Designing a minibinder against galactoside O-acetyltransferase

The target was a galactoside O-acetyltransferase from Bacillales, possibly a single domain of the enzyme. The site combined a helix near its N-terminus with neighbouring strands and loops, and the binder was a helical protein of 92 residues.

Target sequence: MTQGNKGLLIRYVLFKSISEKCGDNVSIHPQVYIFNARELSVGDNVSIHPMCYIDATGRIQIGSDVSIAHGTTIMSTNHQYSDVNLPIKDQPIDLINTQIDDDVWVGAKVTILAGIKVESGSVLAAGAVITKDVSKHTIVGGVPAIEIKNRGV

Starting binder sequence: LDFFEFFDDDFDFDNVEIFLPYYDFDSLSIEEIEEMFEKMIKKAEKKMEKKIKSGKGYDYESFYNAKFVNKLKKLGEELLELLKELEEKEKQ

The predicted pose of the binder on its target:
């Protein structure tokens, strides 16, 4: 047995047993933190690389054929901050569904904020902070992320 | 043995952090993996018993724990069988 394969199999079994949905050929590498895994759905052929932080408290769906490179953060909650008479830490937490569609490549050390939809065929360049929905077949990058290029053109 | 002290009464399945991000699963023997799955199953079953006895009745958490138990029993057994087969081939 090659080194690392047993851990991948154990994590797959545990995740498939607990999650809302887990397809075939899903690999979760070491040092991945999934908070509220039962609220996370994942399609087929998905890889989540080391040191990713996935907070599914507000529900997260990840489609099929998705690769999430190391050190990426995916959020599904925000603190409210609009009441200036309360400390922010005492204001309510919004649960906001975050969605990644099929055929998406998420680069290393990307941050996807709560409530974002990343449409199919998109590429999120390494280090990007995704603050707005990402249209299908676009490549986005930077902080805040903006469109760099459309794959279809 | 020392690994299994990790699954004492303080281990919280309710906020399932089923991926112990600092733990090296690759170091576990097949027997240790089996014991880990058995402990997880037993803990989930005890939580379901507590809720039934408390009179809370059916709820999302009880449904979810039953789903987890059924899936882990099946998938865990399949994994253990696969690992045993792979170990036998490596001895040949």
């Amino acid at each position: 047995m090659t080194q690392g394969n047993k851990g991948l199999l154990i994590r797959y079994v545990l995740f498939k047993s607990i999650s809302e949905k887990c397809g075939d050929n899903v690999s979760i590498h070491p040092q991945v933190y999934i908070f509220n895994a039962r609220e996370l759905s994942v399609g087929d052929n998905v890889s989540i690389h080391p040191m990713c932080y996935i907070d599914a408290t507000g529900r997260i769906q990840i489609g099929s054929d998705v690769s999430i490179a190391h050190g990426t953060t995916i959020m599904s909650t925000n603190h409210q901050y609009s009441d200036v008479n309360l400390p922010i830490k005492d204001q309510p937490i919004d649960l906001i569904n975050t969605q990644i569609d099929d055929d998406v490549w998420v680069g290393a050390k990307v941050t996807i904020l709560a409530g974002i939809k990343v449409e199919s065929g998109s590429v999120l360049a390494a280090g990007a902070v995704i603050t707005k929905d990402v249209s299908k077949h676009t490549i986005v990058g930077g902080v805040p992320a903006i469109e760099i290029k459309n794959r279809g053109v | 043995l020392d690994f299994f002290e990790f699954f004492d009464d303080d281990f919280d399945f309710d906020n399932v952090e089923i991926f112990l991000p600092y733990y090296d699963f690759d170091s576990l023997s097949i027997e240790e993996i089996e014991e880990m799955f058995e402990k997880m199953i037993k803990k989930a079953e005890k939580k379901m018993e507590k809720k039934i006895k408390s009179g809370k009745g059916y709820d999302y958490e009880s449904f979810y724990n039953a789903k987890f138990v059924n899936k882990l029993k099946k998938l865990g057994e399949e994994l253990l069988e696969l690992l045993k087969e792979l170990e036998e081939k490596e001895k040949q």

The target's helix presented hydrophobic side chains, including Ile10, Val13, Leu14 and Ile18, among polar ones such as Lys6, Arg11 and Ser17. The adjoining surface ran from Ile28 to Glu39. Each trial modified the incumbent, the best design up to that point. However plausible they look, the structures and binding effects were all computed, and none was measured.

Trial 1. In p.Met40Gln/p.Lys67Arg, the outgoing methionine of the binder's second helix had rested against target Leu14, while the lysine, on its third helix, had only grazed target Ser19 and Glu20. The predicted effect on affinity was severely detrimental, and the starting design stayed. The variant could not be placed reliably on the target. A polar amide beside Leu14 was a plausible cause, although the replacements were not tested separately.

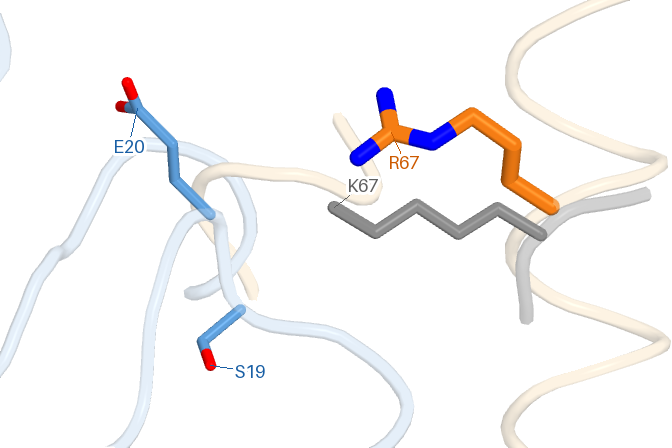
The p.Lys67Arg replacement near target Ser19 and Glu20, with the variant laid onto the earlier pose, the old side chain gray, the new one orange and target residues blue. Only one of the repeated predictions is pictured each time, with dashes for its possible hydrogen bonds; only those that persist from model to model count as bonds in the text.

Trial 2. The pair p.Phe13Leu/p.Pro21Tyr altered the binder's first helix, where Phe13 had made no consistent target contact and Pro21 had lain against target Gln31 and Tyr33. This binder was predicted to outbind the incumbent and took its place. Tyr21 added target Val32 to the proline's partners, and Leu13 brushed target Ile18 and Arg38. Binder Glu17 gained hydrogen bonds to the backbone of target Asn36 and Ala37, though some contacts elsewhere lapsed. Better seating of this helix may explain the gain, which could not be credited to either replacement alone.

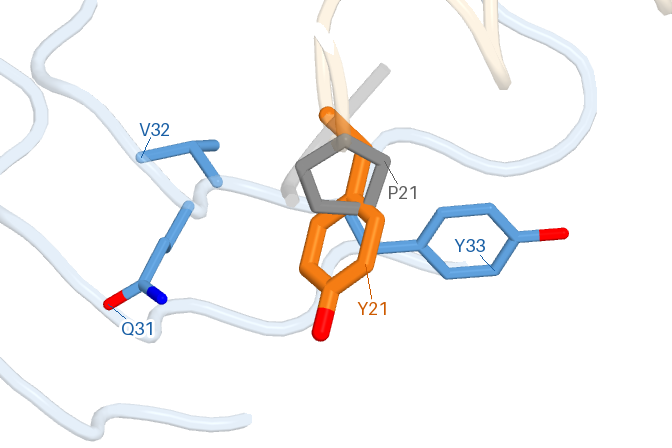
The p.Pro21Tyr replacement with target Gln31, Val32 and Tyr33.

Trial 3. The replacement p.Leu20Ile changed a first-helix residue that had nestled against target Arg11 and Leu14. When binding was modelled, the variant bound far less strongly than the incumbent and was dropped. Ile20 retained only Leu14, the binder shifted, and its Glu17 lost hold of target Asn36. Isoleucine branches closer to the backbone than leucine, so shape probably mattered here as well as hydrophobicity.

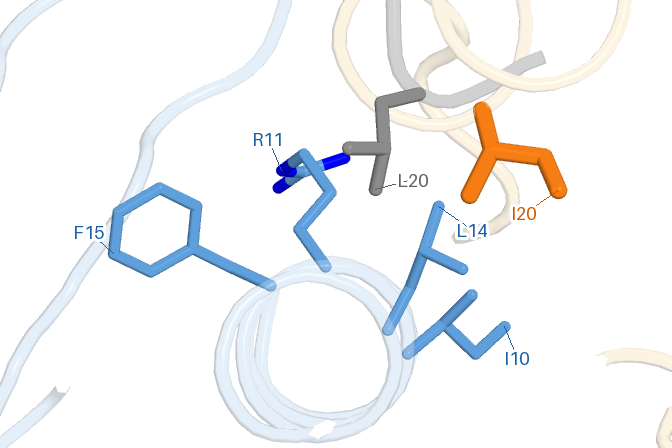
The p.Leu20Ile replacement with target Ile10, Arg11, Leu14 and Phe15.

Trial 4. Both sites of p.Phe68Tyr/p.Leu82His lay on the third helix, where Phe68 had covered target Ser17 and Ile18 and Leu82 had scarcely reached target Leu9. Binding was expected to be much weaker than the incumbent's, so neither was kept. The new residues had the same partners as the old, while binder Leu20 lost target Leu14 and binder Phe37 traded target Ile10 for Val13. Added polarity may have unsettled the packing, but the contacts did not clearly explain so large a loss.

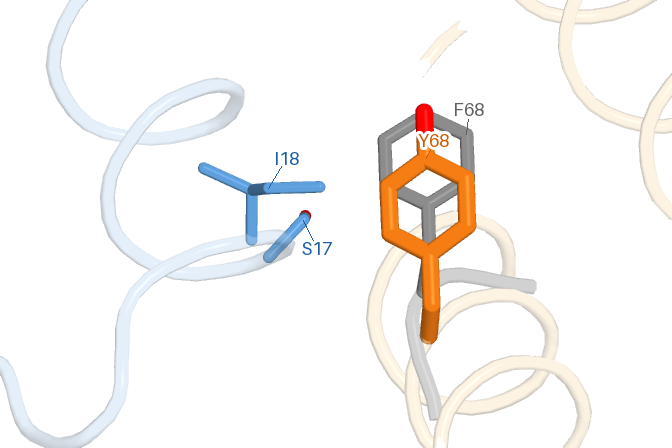
The p.Phe68Tyr replacement with target Ser17 and Ile18.

Trial 5. With p.Phe68Glu/p.Leu72Phe, the ring over target Ser17 and Ile18 was changed together with a leucine that had lightly touched target Val13, Leu14 and Ser17. The computed effect on affinity was strongly detrimental, and the incumbent stood. Glu68 formed a salt bridge with target Arg38, and Phe72 pressed more fully against the leucine's neighbours. These gains apparently did not compensate for losing the ring on Ile18, although crowding by Phe72 was also possible.

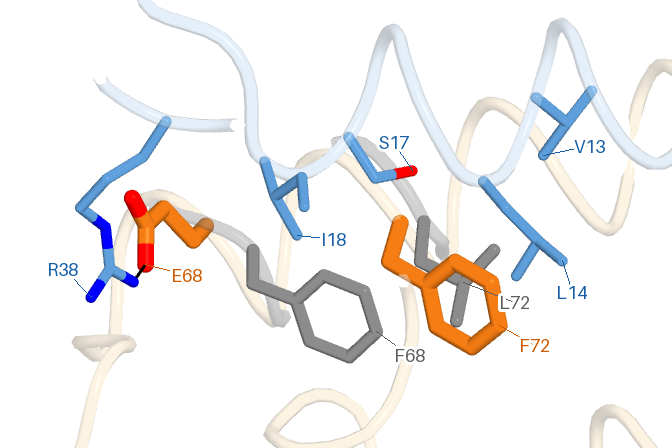
The p.Phe68Glu/p.Leu72Phe replacements with target Val13, Leu14, Ser17, Ile18 and Arg38.

Trial 6. In p.Met40Glu/p.Lys67Thr, the methionine had contacted target Leu14, and the lysine, in this incumbent, had hydrogen-bonded to the backbone of target Ser19. The binder was predicted to underperform the incumbent badly and was discarded. No dependable binding arrangement emerged. Burying a carboxylate beside leucine would be costly, and threonine was probably too short to reach Ser19, so either could have contributed.

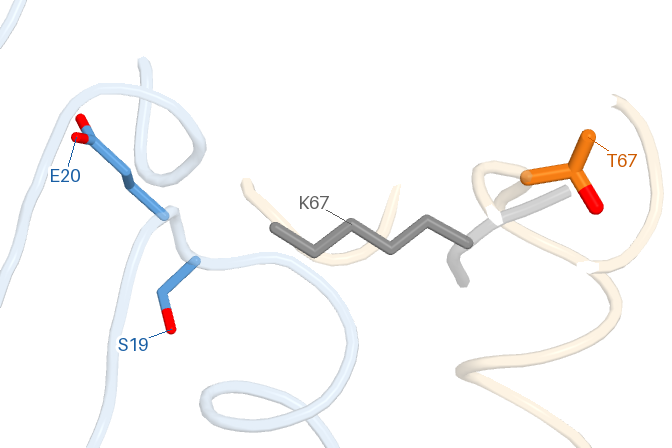
The p.Lys67Thr replacement near target Ser19 and Glu20, with the variant laid onto the earlier pose.

Trial 7. The pair p.Ile33Glu/p.Leu79Phe replaced a second-helix isoleucine lying against target Lys6 and Ile10 and a third-helix leucine fitted among target Leu9, Ile10 and Val13. In the model, the variant bound far more weakly than the incumbent, which was retained. Its position on the target was uncertain. Although glutamate might have paired with Lys6, a charge and a bulky ring flanking Ile10 probably disrupted a close hydrophobic fit.

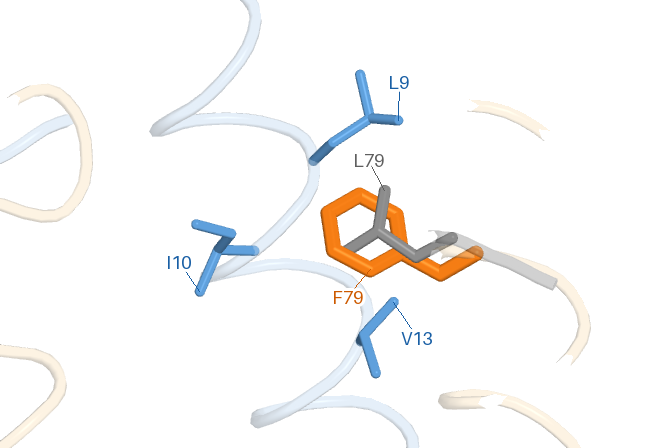
The p.Leu79Phe replacement with target Leu9, Ile10 and Val13.

Trial 8. The replacement p.Leu83Glu concerned a third-helix residue that had leaned on target Met1 and Lys6. Expected binding was much weaker than the incumbent's, and the leucine stayed. Again the complex could not be modelled with confidence, this time after a single replacement. A neighbouring lysine can suggest an acidic partner, but Leu83 probably served as a nonpolar cover for the methionine and the lysine's hydrocarbon stem.

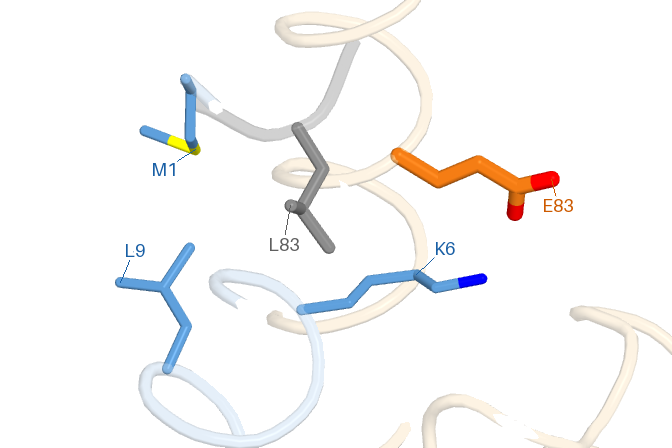
The p.Leu83Glu replacement with target Met1, Lys6 and Leu9.

Trial 9. In p.Lys71Asn, the original third-helix lysine had rested against target Ser17. Essentially no effect on affinity was predicted, and the incumbent was kept. Asn71 maintained the same contact, suggesting that neither the lysine's length nor its charge was needed there.

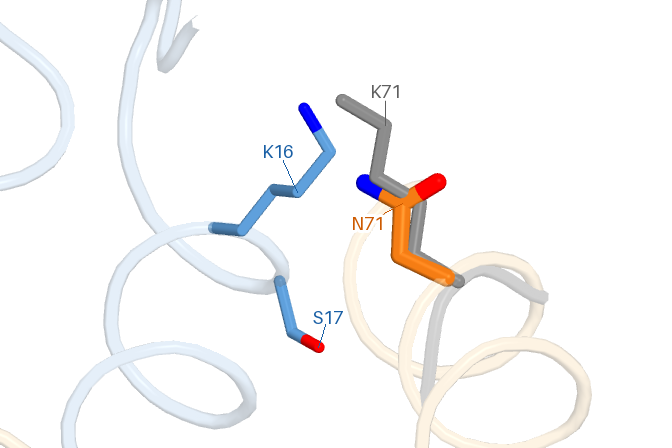
The p.Lys71Asn replacement with target Lys16 and Ser17.

Trial 10. The pair p.Leu20Phe/p.Lys71Tyr introduced rings in place of the leucine against target Arg11 and Leu14 and the lysine against target Ser17. This binder was predicted to fall far short of the incumbent and was set aside. It found no well-defined placement. The sensitivity of position 20 to isoleucine made Phe20 the likelier culprit, but tolerance of asparagine at position 71 did not establish that tyrosine would fit.

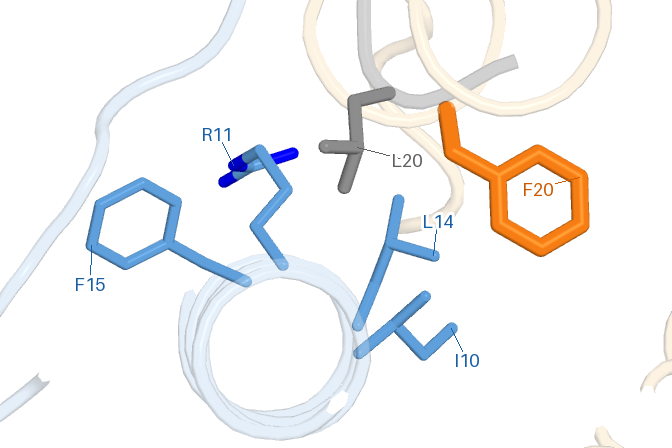
The p.Leu20Phe replacement with target Ile10, Arg11, Leu14 and Phe15.

Trial 11. The replacement p.Tyr21Phe removed the hydroxyl from a binder ring that had lain along target Gln31, Val32 and Tyr33. The variant was computed to bind much less strongly than the incumbent and was not retained. The binder shifted, with Phe21 now among target Arg11, Leu14, Phe15, Ile28, Ile34 and Ala37, and binder Glu17 parted from target Asn36. The more hydrophobic ring seemed to favor a different patch, at the expense of the existing interface.

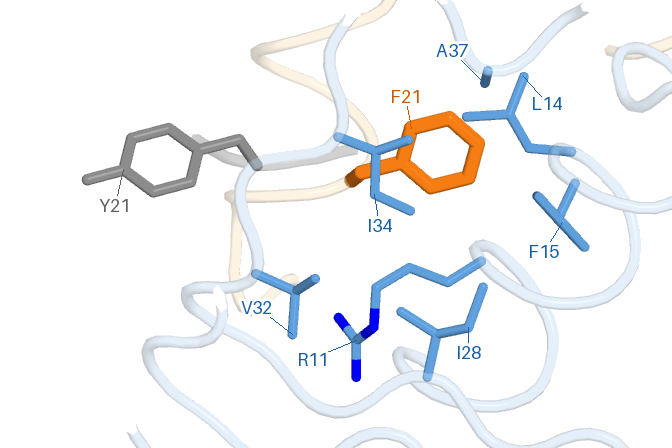
The p.Tyr21Phe replacement with target Arg11, Leu14, Phe15, Ile28, Val32, Ile34 and Ala37.

Trial 12. In p.Phe37Tyr/p.Phe68Met, the binder's Phe37 had spanned target Ile10 and Leu14, and its Phe68 had covered target Ser17 and Ile18. Predicted binding was far weaker than the incumbent's, so both phenylalanines remained. Tyr37 exchanged Ile10 for Val13, Met68 held only Ile18, and binder Glu17 lost its hydrogen bonds to target Asn36 and Ala37. Poorer packing along the target helix may have spread to the loop, though the replacements could not be judged individually.

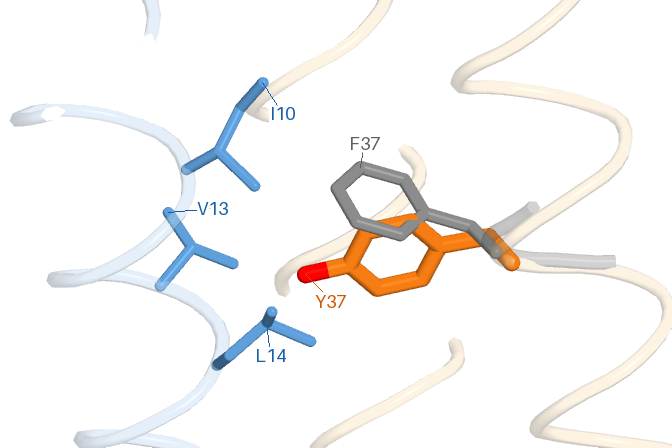
The p.Phe37Tyr replacement with target Ile10, Val13 and Leu14.

Trial 13. With p.Tyr21Ala, the binder ring beside target Gln31, Val32 and Tyr33 was reduced to a methyl group. The predicted effect on affinity was beneficial, and this variant became the incumbent. Ala21 still touched Tyr33 and made a backbone-to-backbone hydrogen bond with Gln31. A small side chain presumably let the main chains approach. The tyrosine's hydroxyl was thus dispensable, consistent with phenylalanine having hurt by drawing the binder elsewhere.

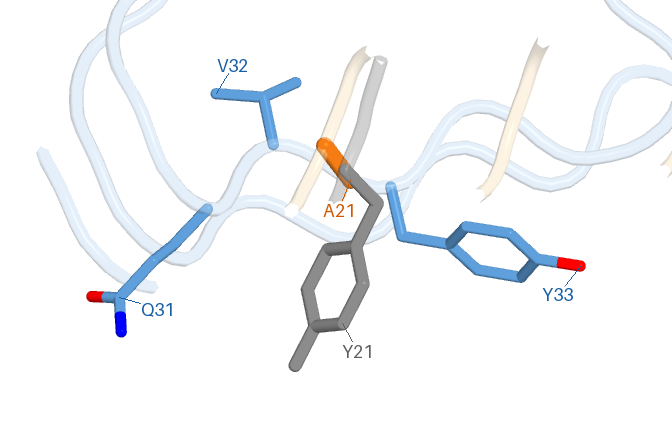
The p.Tyr21Ala replacement with target Gln31, Val32 and Tyr33.

Trial 14. The replacement p.Glu17Asp shortened a first-helix residue that had lain along target Phe35, Asn36 and Ala37 and hydrogen-bonded to the backbone of the latter two. The binder was predicted to underperform the incumbent, so glutamate stayed. Asp17 preserved the hydrogen bonds but nestled only against Ala37, and new contacts between binder Tyr64 and target Ile18 did not make up the difference. Glutamate's extra methylene probably supplied useful packing.

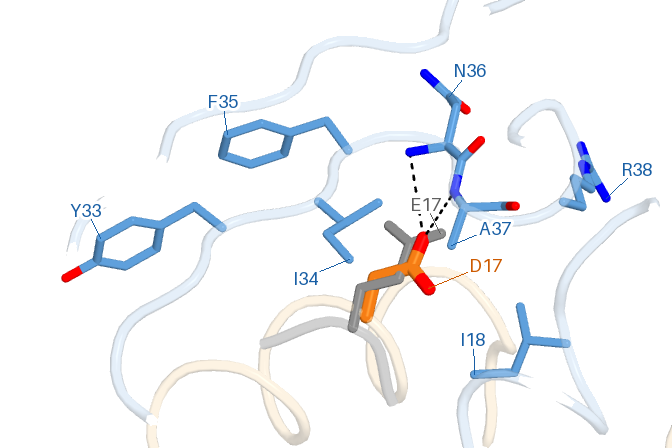
The p.Glu17Asp replacement with target Ile18 and the stretch from Tyr33 to Arg38.

Trial 15. The pair p.Leu79Gln/p.Leu86Phe changed third-helix leucines that had contacted target Leu9, Ile10 and Val13, and target Met1, respectively. The modelled variant bound less strongly than the incumbent and was passed over. Phe86 stayed on Met1, whereas Gln79 kept Leu9 and Val13 but lost Ile10. An amide in this hydrophobic cluster was the more evident liability, though it was not tested alone.

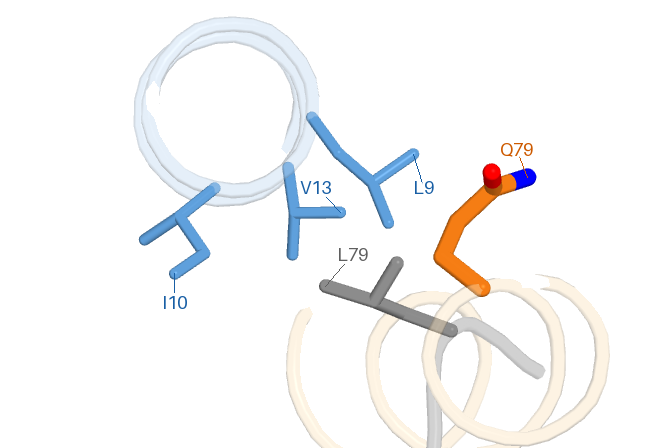
The p.Leu79Gln replacement with target Leu9, Ile10 and Val13.

Trial 16. In p.Tyr22Glu/p.Lys67Arg, the first-helix tyrosine had only skimmed target Gln31 and Tyr33, and the lysine had hydrogen-bonded to the backbone of target Ser19. Binding was expected to be stronger than the incumbent's, and both replacements were adopted. Glu22 lay against Tyr33 and hydrogen-bonded to it, while Arg67 engaged the backbone of both target Ile18 and Ser19, as its branched guanidinium group allows. Either could have driven the gain. Arginine's acceptability here also pointed to p.Met40Gln as the problem in trial 1, albeit in a different background.

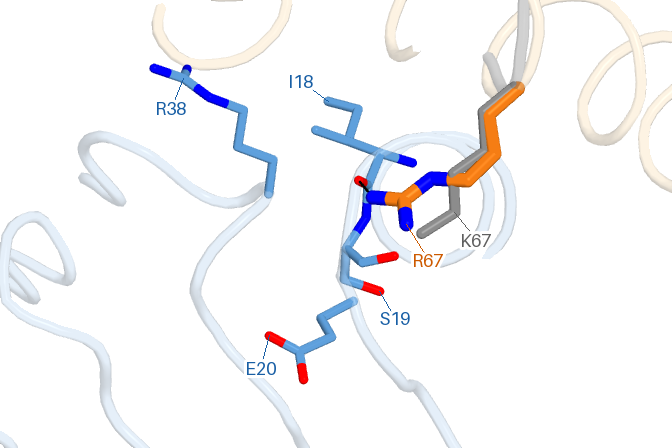
The p.Lys67Arg replacement with target Ile18, Ser19, Glu20 and Arg38.

That variant was the best overall, differing from the start by p.Phe13Leu/p.Pro21Ala/p.Tyr22Glu/p.Lys67Arg. Its interface was confidently modelled, and its predicted binding was far better than the starting design's.

Final binder sequence: LDFFEFFDDDFDLDNVEIFLAEYDFDSLSIEEIEEMFEKMIKKAEKKMEKKIKSGKGYDYESFYNARFVNKLKKLGEELLELLKELEEKEKQ

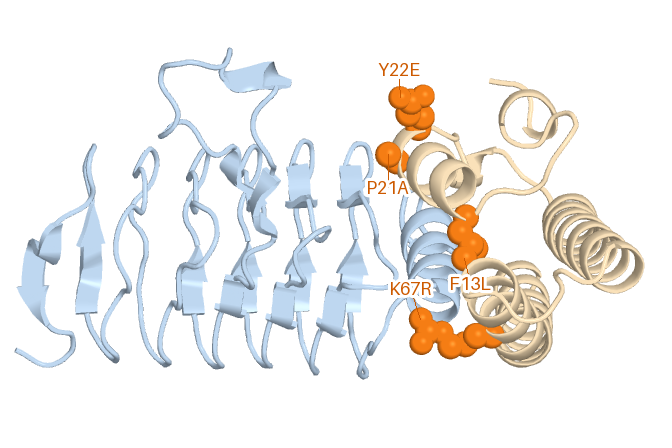
The whole final complex, with the target pale blue, the binder pale orange and side chains that differ from the start as orange spheres.

The predictions favored a closely fitted hydrophobic surface along the target helix. Binder Leu20, Phe37 and Met40 surrounded target Leu14, binder Ile33 and Leu79 flanked target Ile10, binder Phe68 covered target Ile18, and binder Leu83 met target Met1 and Lys6. Variants bringing polarity, charge or a different shape to these positions fared worse, although only positions 20 and 83 were tested singly.

Around that core, the predictions favored polar side chains with sufficient reach: binder Glu17 for the backbone of target Asn36 and Ala37 and, on the evidence of a paired change, binder Glu22 for target Tyr33 and binder Arg67 for the backbone of target Ile18 and Ser19. Binder position 21 did best with a small alanine beside target Gln31, while position 71 accepted lysine or asparagine. The changes to avoid were phenylalanine at position 21, a shorter acid at 17, and trading hydrophobic packing for a charge, even beside a target lysine or arginine.